# Which side chains suit an Aha1-like target?

The starting design is an 89-residue minibinder that sets three strands and a loop against its target, an Activator of Hsp90 ATPase homologue 1/2-like C-terminal domain-containing protein from Planctomycetia.

Target sequence: MNSSEVSPARCIQFDVAIPIEAPPERVWQALTLETNAWWLAEFRMVSADSTVTFDLSPGGQGLIETSLDGSFLQWYAVQAYFPQSKKIYLAGYLAADYGGPSTNLLILSVVVTDHGSELQLVDSHHGSVDEKTIASIQEGWQQLFGDGLKRYVEGLC

Starting design: SFRERREYRAGNQVYETLSVEEFDAEGERYANLRVRVTDIDDPARDVNAVFLFNVDAVGDPDFTADSLILIGFPNGFDIDPRAVLQLLR

Co-folded model of the target and the binder:
């Protein structure tokens, strides 16, 4: 007899580093204030004409995608925001029917480099996760930030 | 080939390939299939979804809609993976 479901949980972490040929302040401005401008169409999960904004206020809406019909997806809640060091801690969740149940912590950082900036992502997933799903997410981050944000900041290619 | 097919109509929905991103995992080749699903009667109602699949397996006779793994955030549509499979045919 089983009145509940018990399954193994895993912890998988990966890093993504995206060099961007622009000053860190410009990358930070684009990342946090111009989010809707570079968020790729294929990453708009609520509707094709949704708006993606980064509400960094304490207890605010976080990284949120909204539609005019009132539908929304909170991609992440903001756990911590450090604008002077250009670092954001994000908390997210996946339901069982969407690759979970799992939680994840995403840390976004913008650092200076010899050739401009580097956007650094540290993404930890905890719960019902496997390597191919995590690789899928990692590839998604590479595309969204590596093609979306990078190309936007560098003046299009 | 899944790189050539871009659209499929299933009932009141149109399924469109937005992108296919290939990558390696666990010694096998996978892809993210990003799909737009639009309601024919209300084209302002659409969603995007991501399906993970094994590229090396896509031509196998036992590759079915169950071979597609929905990845990412929830959406508001009942997306039919059998229609998504047709984008790969």

The binder's second and third strands lie along the target helix carrying Lys132, Ser136, Glu139 and Gln143. Its fourth strand follows the target loop from Ala41 to Ala48, and its own loop, residues 69 to 75, reaches target Tyr98 and nearby hydrophobic side chains.

All structures and binding outcomes here are computed, and only experiments could confirm them. The starting design is the first lead.

## 1. Position 25

Binder Ala25, on the second strand, rests against target Lys132. Agree or disagree: aspartate in place of Ala25 improves on the current lead?

Disagree; predicted binding is worse. Asp25 touches target Ala135 instead of pairing with the lysine, and binder Glu26 and Ile69 lose their contacts with the helix. An added negative charge may be unwelcome so near target Glu131.

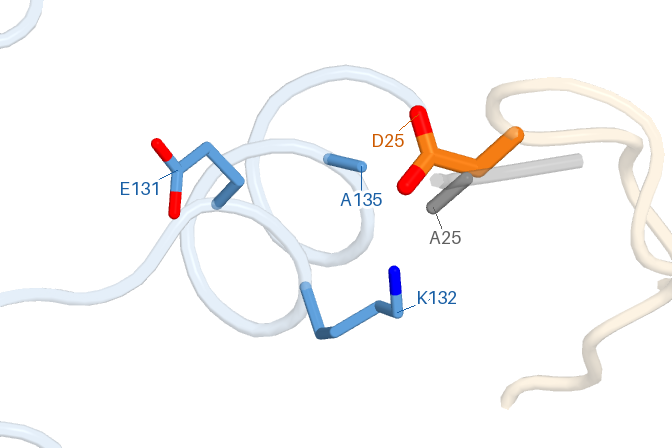
Aspartate in place of Ala25 near target Glu131, Lys132 and Ala135, with the old side chain gray, the new one orange and target residues blue. Each close-up shows one of several predicted models, with close polar atoms joined by dashes; the discussion ignores those that don't recur across predictions.

## 2. Position 21

Binder Glu21, on the same strand, touches target Glu139, hydrogen-bonds to Gln143 and sits near the like charge of Glu42. Would arginine in place of Glu21 hurt binding?

No, it is predicted to help greatly, and this candidate becomes the current lead. Arg21 forms salt bridges with target Glu139 and Asp147, while binder Ser19 picks up a hydrogen bond to Gln143. Reversing the charge probably turns repulsion from this acidic patch into attraction.

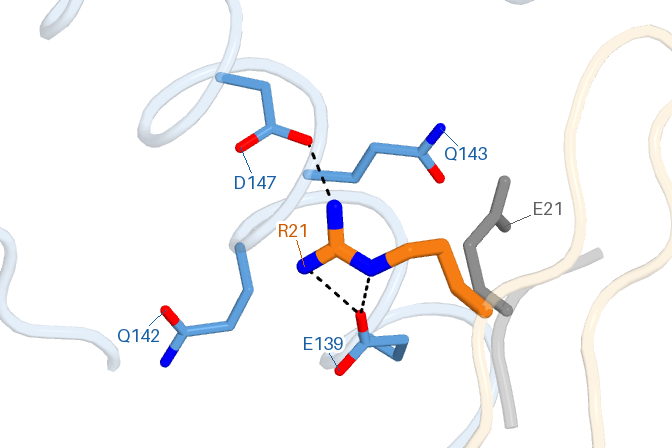
Arginine in place of Glu21, with target Glu139, Gln142, Gln143 and Asp147.

## 3. Position 48

Binder Asn48, on the fourth strand, hydrogen-bonds to the backbone of target Ala41 and Arg44 and touches Met45. Would tyrosine in place of Asn48 make a stronger or a weaker candidate?

Weaker, the prediction suggests. Tyr48 lies against target Ala41, Glu42 and Ala48 without those hydrogen bonds, and binder Asp46 loses its own backbone bond. The ring may be too bulky to let strand and loop sit close.

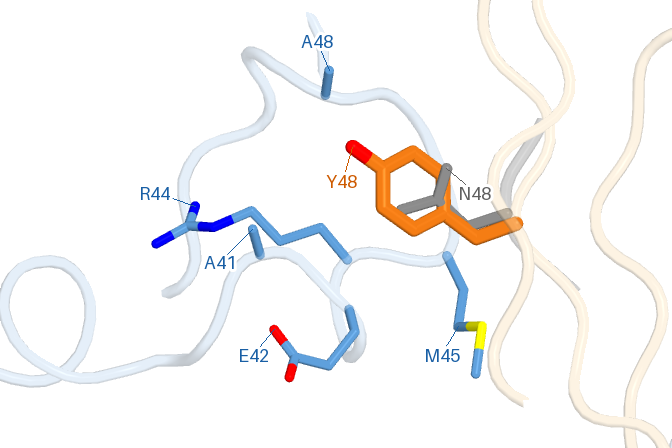
Tyrosine in place of Asn48, with target Ala41, Glu42, Arg44, Met45 and Ala48.

## 4. Position 73

In the current lead, the binder's loop residue Phe73 touches target Leu73 and Tyr98. Leucine in place of Phe73 makes a better binder: agree or disagree?

Disagree; the two are about equal in predicted binding. The leucine keeps only the Tyr98 contact, suggesting that an aromatic ring is dispensable here. Phenylalanine stays.

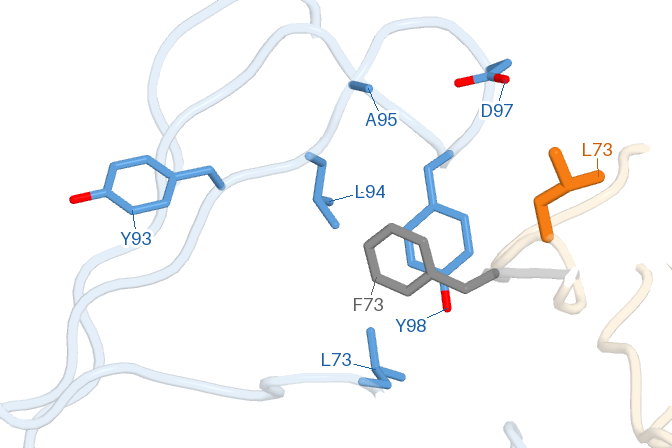
Leucine in place of Phe73, with target Leu73, Tyr93, Leu94, Ala95, Asp97 and Tyr98.

## 5. Position 30

Binder Tyr30, on the third strand, leans on target Lys132. Would phenylalanine in place of Tyr30 hurt?

No real effect is expected, and the lead stands. Phe30 makes the same contact, so the hydroxyl seems to add little.

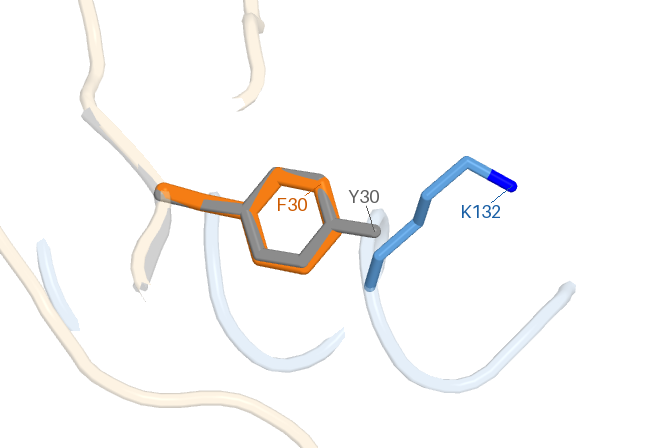
Phenylalanine in place of Tyr30, beside target Lys132.

## 6. Position 74

Pro74, in the binder's loop, sits against target Tyr98. Is the candidate with isoleucine in place of Pro74 stronger or weaker?

Neither; it is modelled as equivalent and is set aside. Ile74 only grazes target Met45 and Tyr98, so its extra hydrophobic surface apparently finds little use.

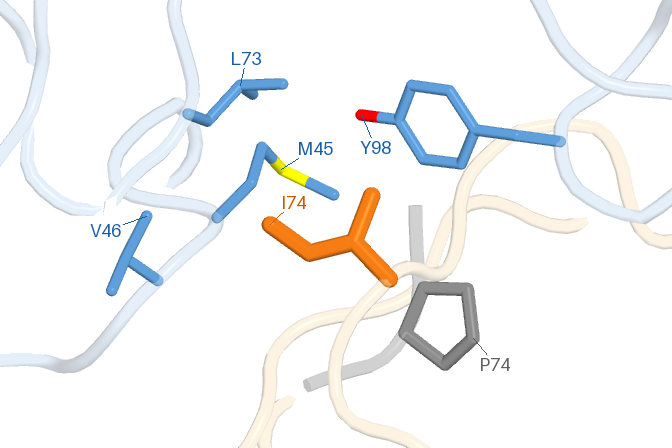
Isoleucine in place of Pro74, with target Met45, Val46, Leu73 and Tyr98.

## 7. Position 72

Gly72, in the same binder loop, just brushes target Tyr98. Lysine in place of Gly72 beats the current lead: agree or disagree?

Disagree; predicted binding is far worse. The candidate cannot be placed reliably on the target, so its contacts are unknown. The loop may need glycine's backbone freedom, or lack room for a long, charged side chain.

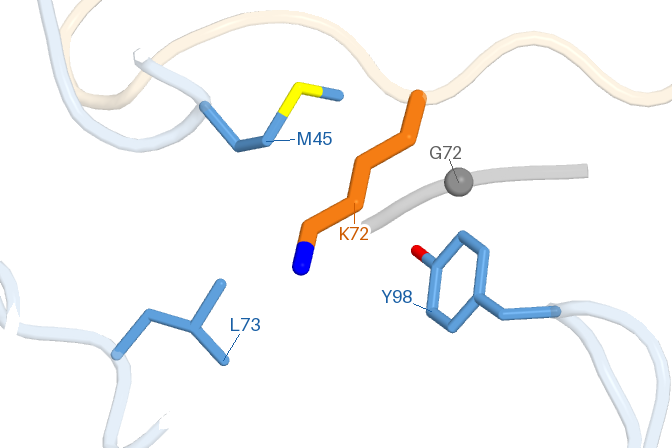
Lysine in place of Gly72, overlaid on the lead's pose, with target Met45, Leu73 and Tyr98.

## 8. Position 46

Binder Asp46, on the fourth strand, touches target Ser47 and Ala48 and hydrogen-bonds to the latter's backbone. Would serine in place of Asp46 hurt?

Probably not; predicted binding hardly moves, and aspartate stays. Ser46 makes less contact but keeps the hydrogen bond, which suggests that the charge is unnecessary.

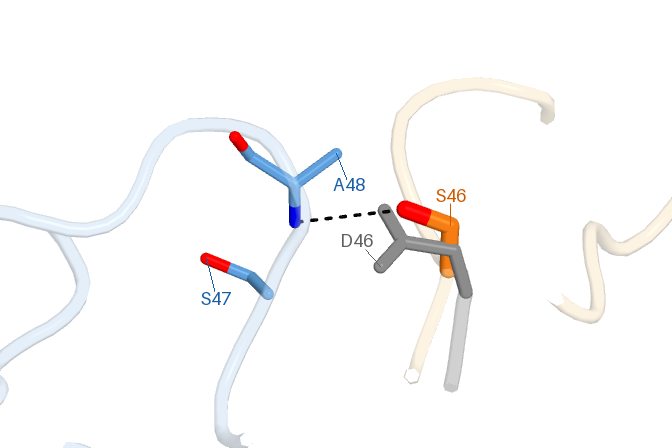
Serine in place of Asp46, with target Ser47 and Ala48.

## 9. Position 46

Would asparagine in place of Asp46, the binder residue that meets target Ser47 and Ala48, give a stronger or a weaker candidate?

Stronger, by the prediction, and it becomes the current lead. Asn46 keeps the Ser47 contact and the bond to Ala48, while binder Asn48 gains hydrogen bonds to the backbone of target Glu42 and Met45. Serine is also neutral and brought no gain, so the amide's shape and bonding probably matter in seating the strand.

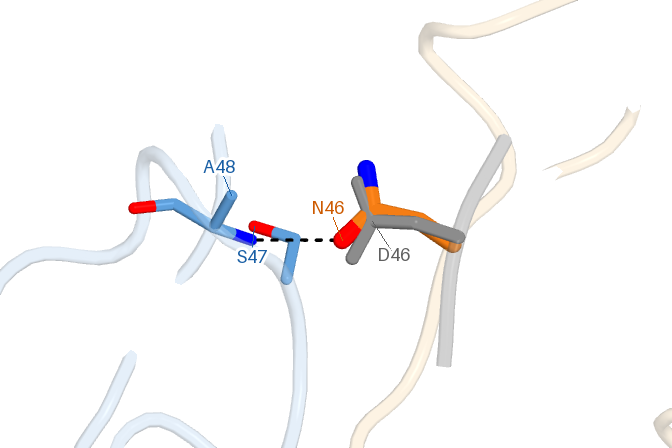
Asparagine in place of Asp46, with target Ser47 and Ala48.

## 10. Position 14

Binder Val14, on the second strand, has no lasting contact with the target. Arginine in place of Val14 makes a better binder: agree or disagree?

Disagree; the prediction is essentially unchanged, and valine stays. Arg14 does not engage the target either, so its charge apparently has no partner.

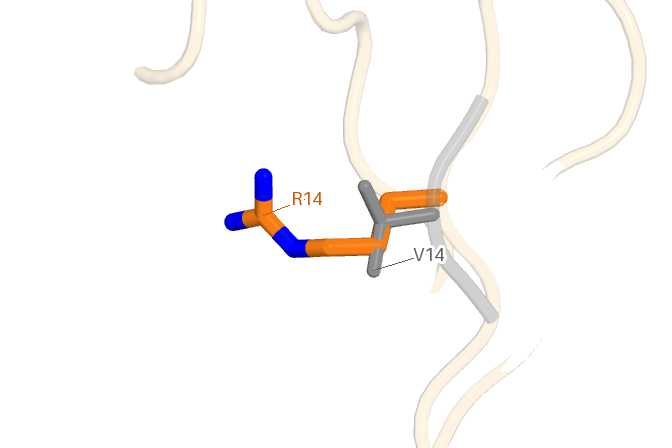
Arginine in place of Val14, with no target residue near enough to draw.

## 11. Position 46

Binder Asn46 touches target Ser47 and bonds to the backbone of Ala48. Would glutamate in place of Asn46 hurt?

Yes, it is predicted to. Glu46 touches target Ala48 without the hydrogen bond, and binder Asn48 loses its bonds to Glu42 and Met45. Aspartate, serine and asparagine all make the Ala48 bond, so glutamate is probably too long.

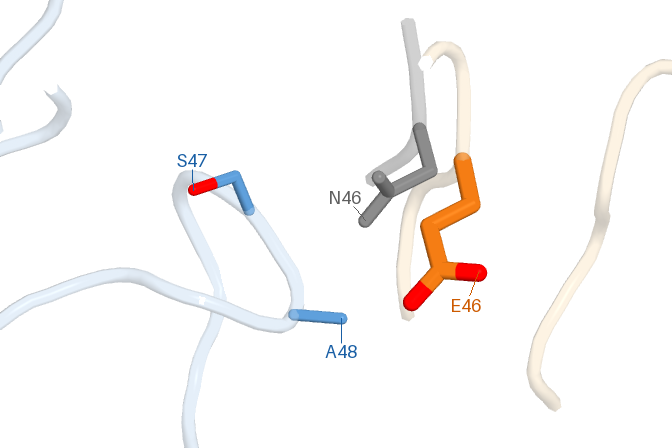
Glutamate in place of Asn46, with target Ser47 and Ala48.

## 12. Position 48

Binder Asn48 now bonds to the backbone of target Ala41, Glu42, Arg44 and Met45. Is the candidate with glutamate in place of Asn48 stronger or weaker?

Neither; its computed binding matches the lead, which stands. Glu48 keeps the Arg44 bond and the backbone pairing with Met45, while binder Arg34 bonds to target Glu42 and binder Val50 meets Met45. These gains may offset the lost bonds.

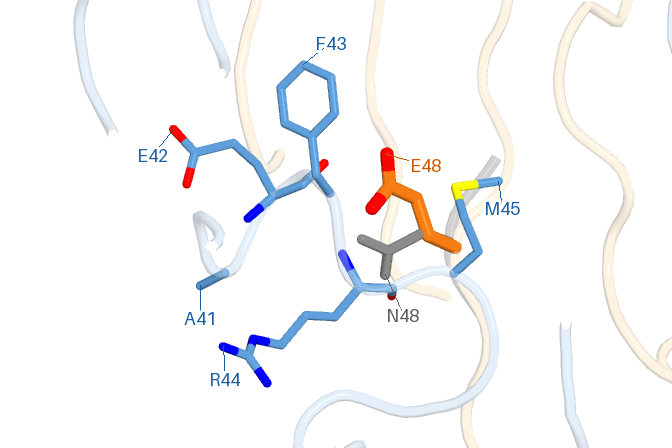
Glutamate in place of Asn48, with the target loop from Ala41 to Met45.

## 13. Positions 48, 73 and 81

This candidate has alanine in place of Asn48, proline in place of Phe73 and lysine in place of Pro81. Binder Asn48 bonds along the target loop, Phe73 touches target Tyr98, and Pro81, in the binder's helix, stays clear of the interface. The trio improves on the current lead: agree or disagree?

Agree; predicted binding is better, and all three substitutions carry forward. Binder Ala48 keeps the backbone pairing with target Met45, Pro73 nestles against target Met45, Leu73 and Trp75, and Lys81 makes no lasting contact. Binder Gly72 gains a backbone bond with target Tyr98, and binder Arg34 bonds to Gln143. Proline may shape the loop favorably, but no single substitution can be credited.

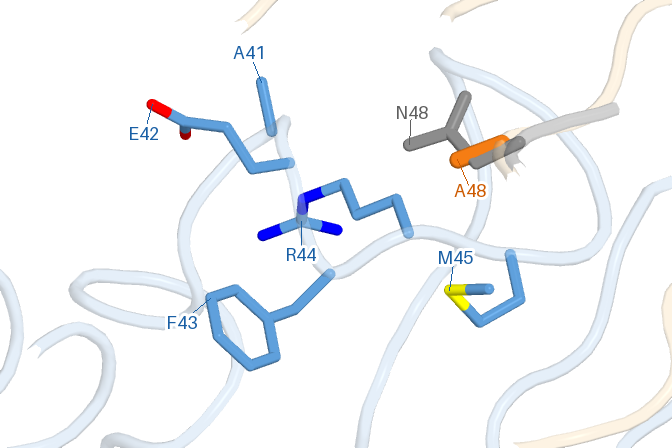
Alanine in place of Asn48, with the target loop from Ala41 to Met45.

## 14. Position 36

Binder Arg36, on the third strand, hydrogen-bonds to the backbone of target Ala41 and Arg44 and touches target Ala48. Would aspartate in place of Arg36 hurt?

Yes, weaker binding is predicted. Asp36 loses hold of the target, and binder Ala48 no longer pairs with Met45. Aspartate likely fails because it is short and cannot donate hydrogen bonds to backbone carbonyls.

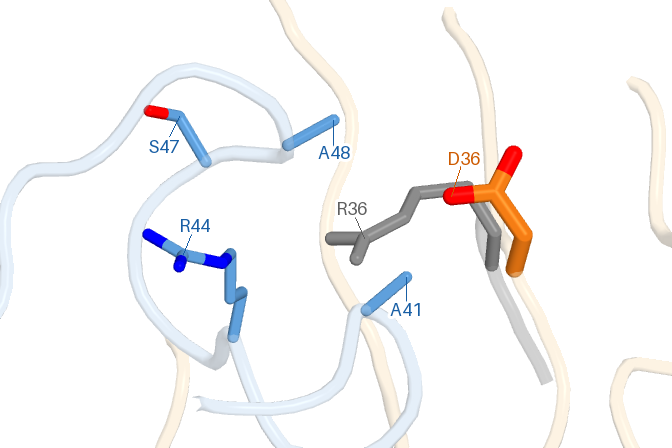
Aspartate in place of Arg36, with target Ala41, Arg44, Ser47 and Ala48.

## 15. Positions 25, 30 and 47

Binder Ala25 and Tyr30 both touch target Lys132, while binder Val47 skims target Met45 and Val46. Do methionine in place of Ala25, glutamine in place of Tyr30 and glycine in place of Val47 make a stronger or a weaker candidate?

Weaker, according to the prediction. Met25 spreads across target Glu131, Lys132 and Ala135, but Gln30 and Gly47 fall out of contact, and binder Arg34 loses its bond to Gln143. Removing the ring or loosening the strand with glycine could contribute, though the effects cannot be separated.

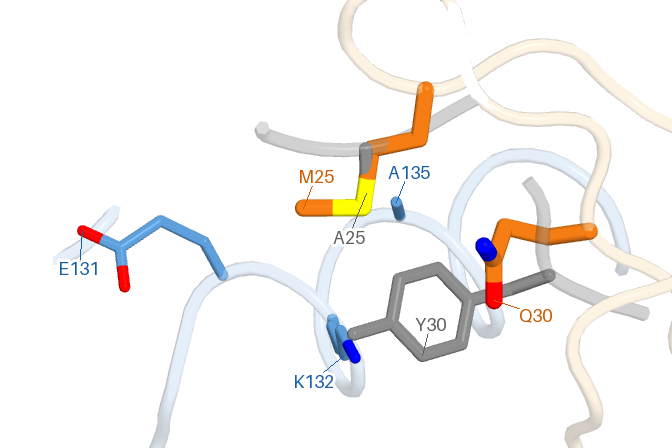
Methionine in place of Ala25 and glutamine in place of Tyr30, with target Glu131, Lys132 and Ala135.

## 16. Position 71

Ile71, in the binder's loop, rests on target Thr133. Arginine in place of Ile71 makes a better binder: agree or disagree?

Disagree; predicted binding is comparable, and isoleucine stays. Arg71 hydrogen-bonds to target Ser136 and touches Ile137, apparently trading one contact for others of similar worth.

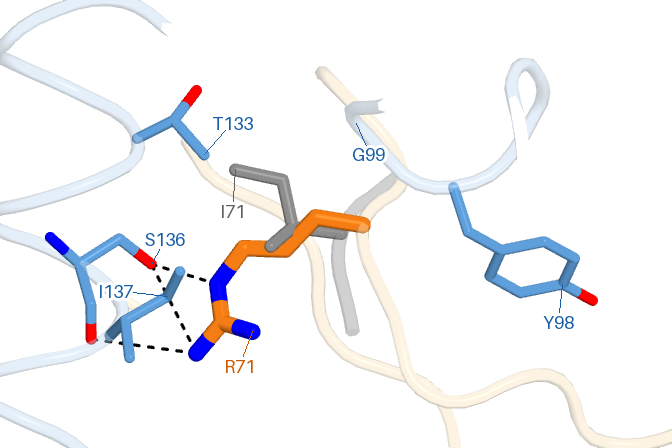
Arginine in place of Ile71, with target Tyr98, Gly99, Thr133, Ser136 and Ile137.

## 17. Position 19

Binder Ser19, on the second strand, hydrogen-bonds to target Gln143. Would threonine in place of Ser19 hurt?

No, little change is expected, and serine stays. Thr19 keeps the bond and also touches target Glu42, so either small hydroxyl side chain seems to serve.

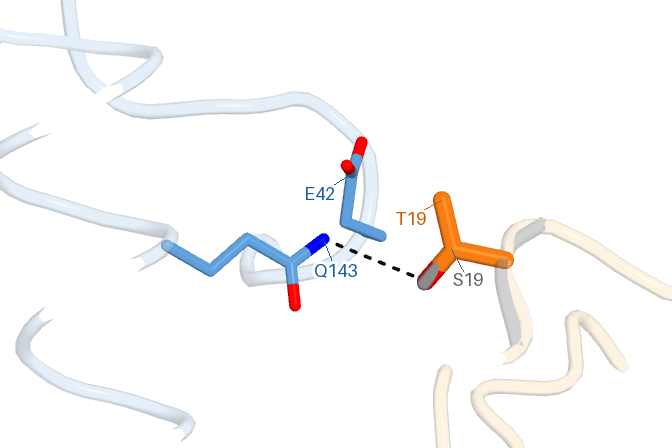
Threonine in place of Ser19, with target Glu42 and Gln143.

## What does this target want from a binder?

The best design is candidate 13, which carries Arg21, Asn46, Ala48, Pro73 and Lys81. It is predicted to bind far better than the starting design, with a confidently modelled interface.

Final design: SFRERREYRAGNQVYETLSVREFDAEGERYANLRVRVTDIDDPARNVAAVFLFNVDAVGDPDFTADSLILIGPPNGFDIDKRAVLQLLR

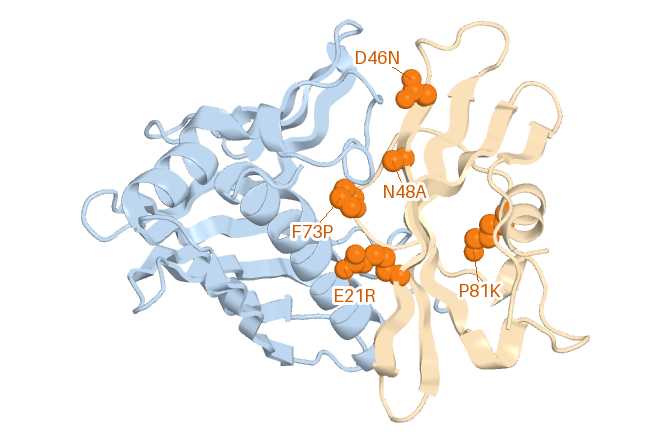
The final complex, with the target pale blue, the binder pale orange and side chains that differ from the start as orange spheres.

Along the target helix, the predictions favor arginine at binder position 21, facing target Glu139 and Asp147. Binder Phe23, Asn32 and Leu52 also line this helix, though none is varied here. An aromatic ring at 30 and a small hydroxyl at 19 both fit, while acidic residues at 21 and 25 are best avoided.

Beside the target's Ala41 to Ala48 loop, the predictions favor hydrogen bonds to the backbone, made by arginine at binder position 36, asparagine at 46 and the main chain at 48. Position 48 accepts several side chains but disfavors tyrosine. Aspartate at 36 and glutamate at 46 also lower predicted binding.

Near target Tyr98, they favor keeping glycine at binder position 72, where lysine is very costly. A nonpolar residue suits 73, although proline's advantage is seen only alongside two other substitutions.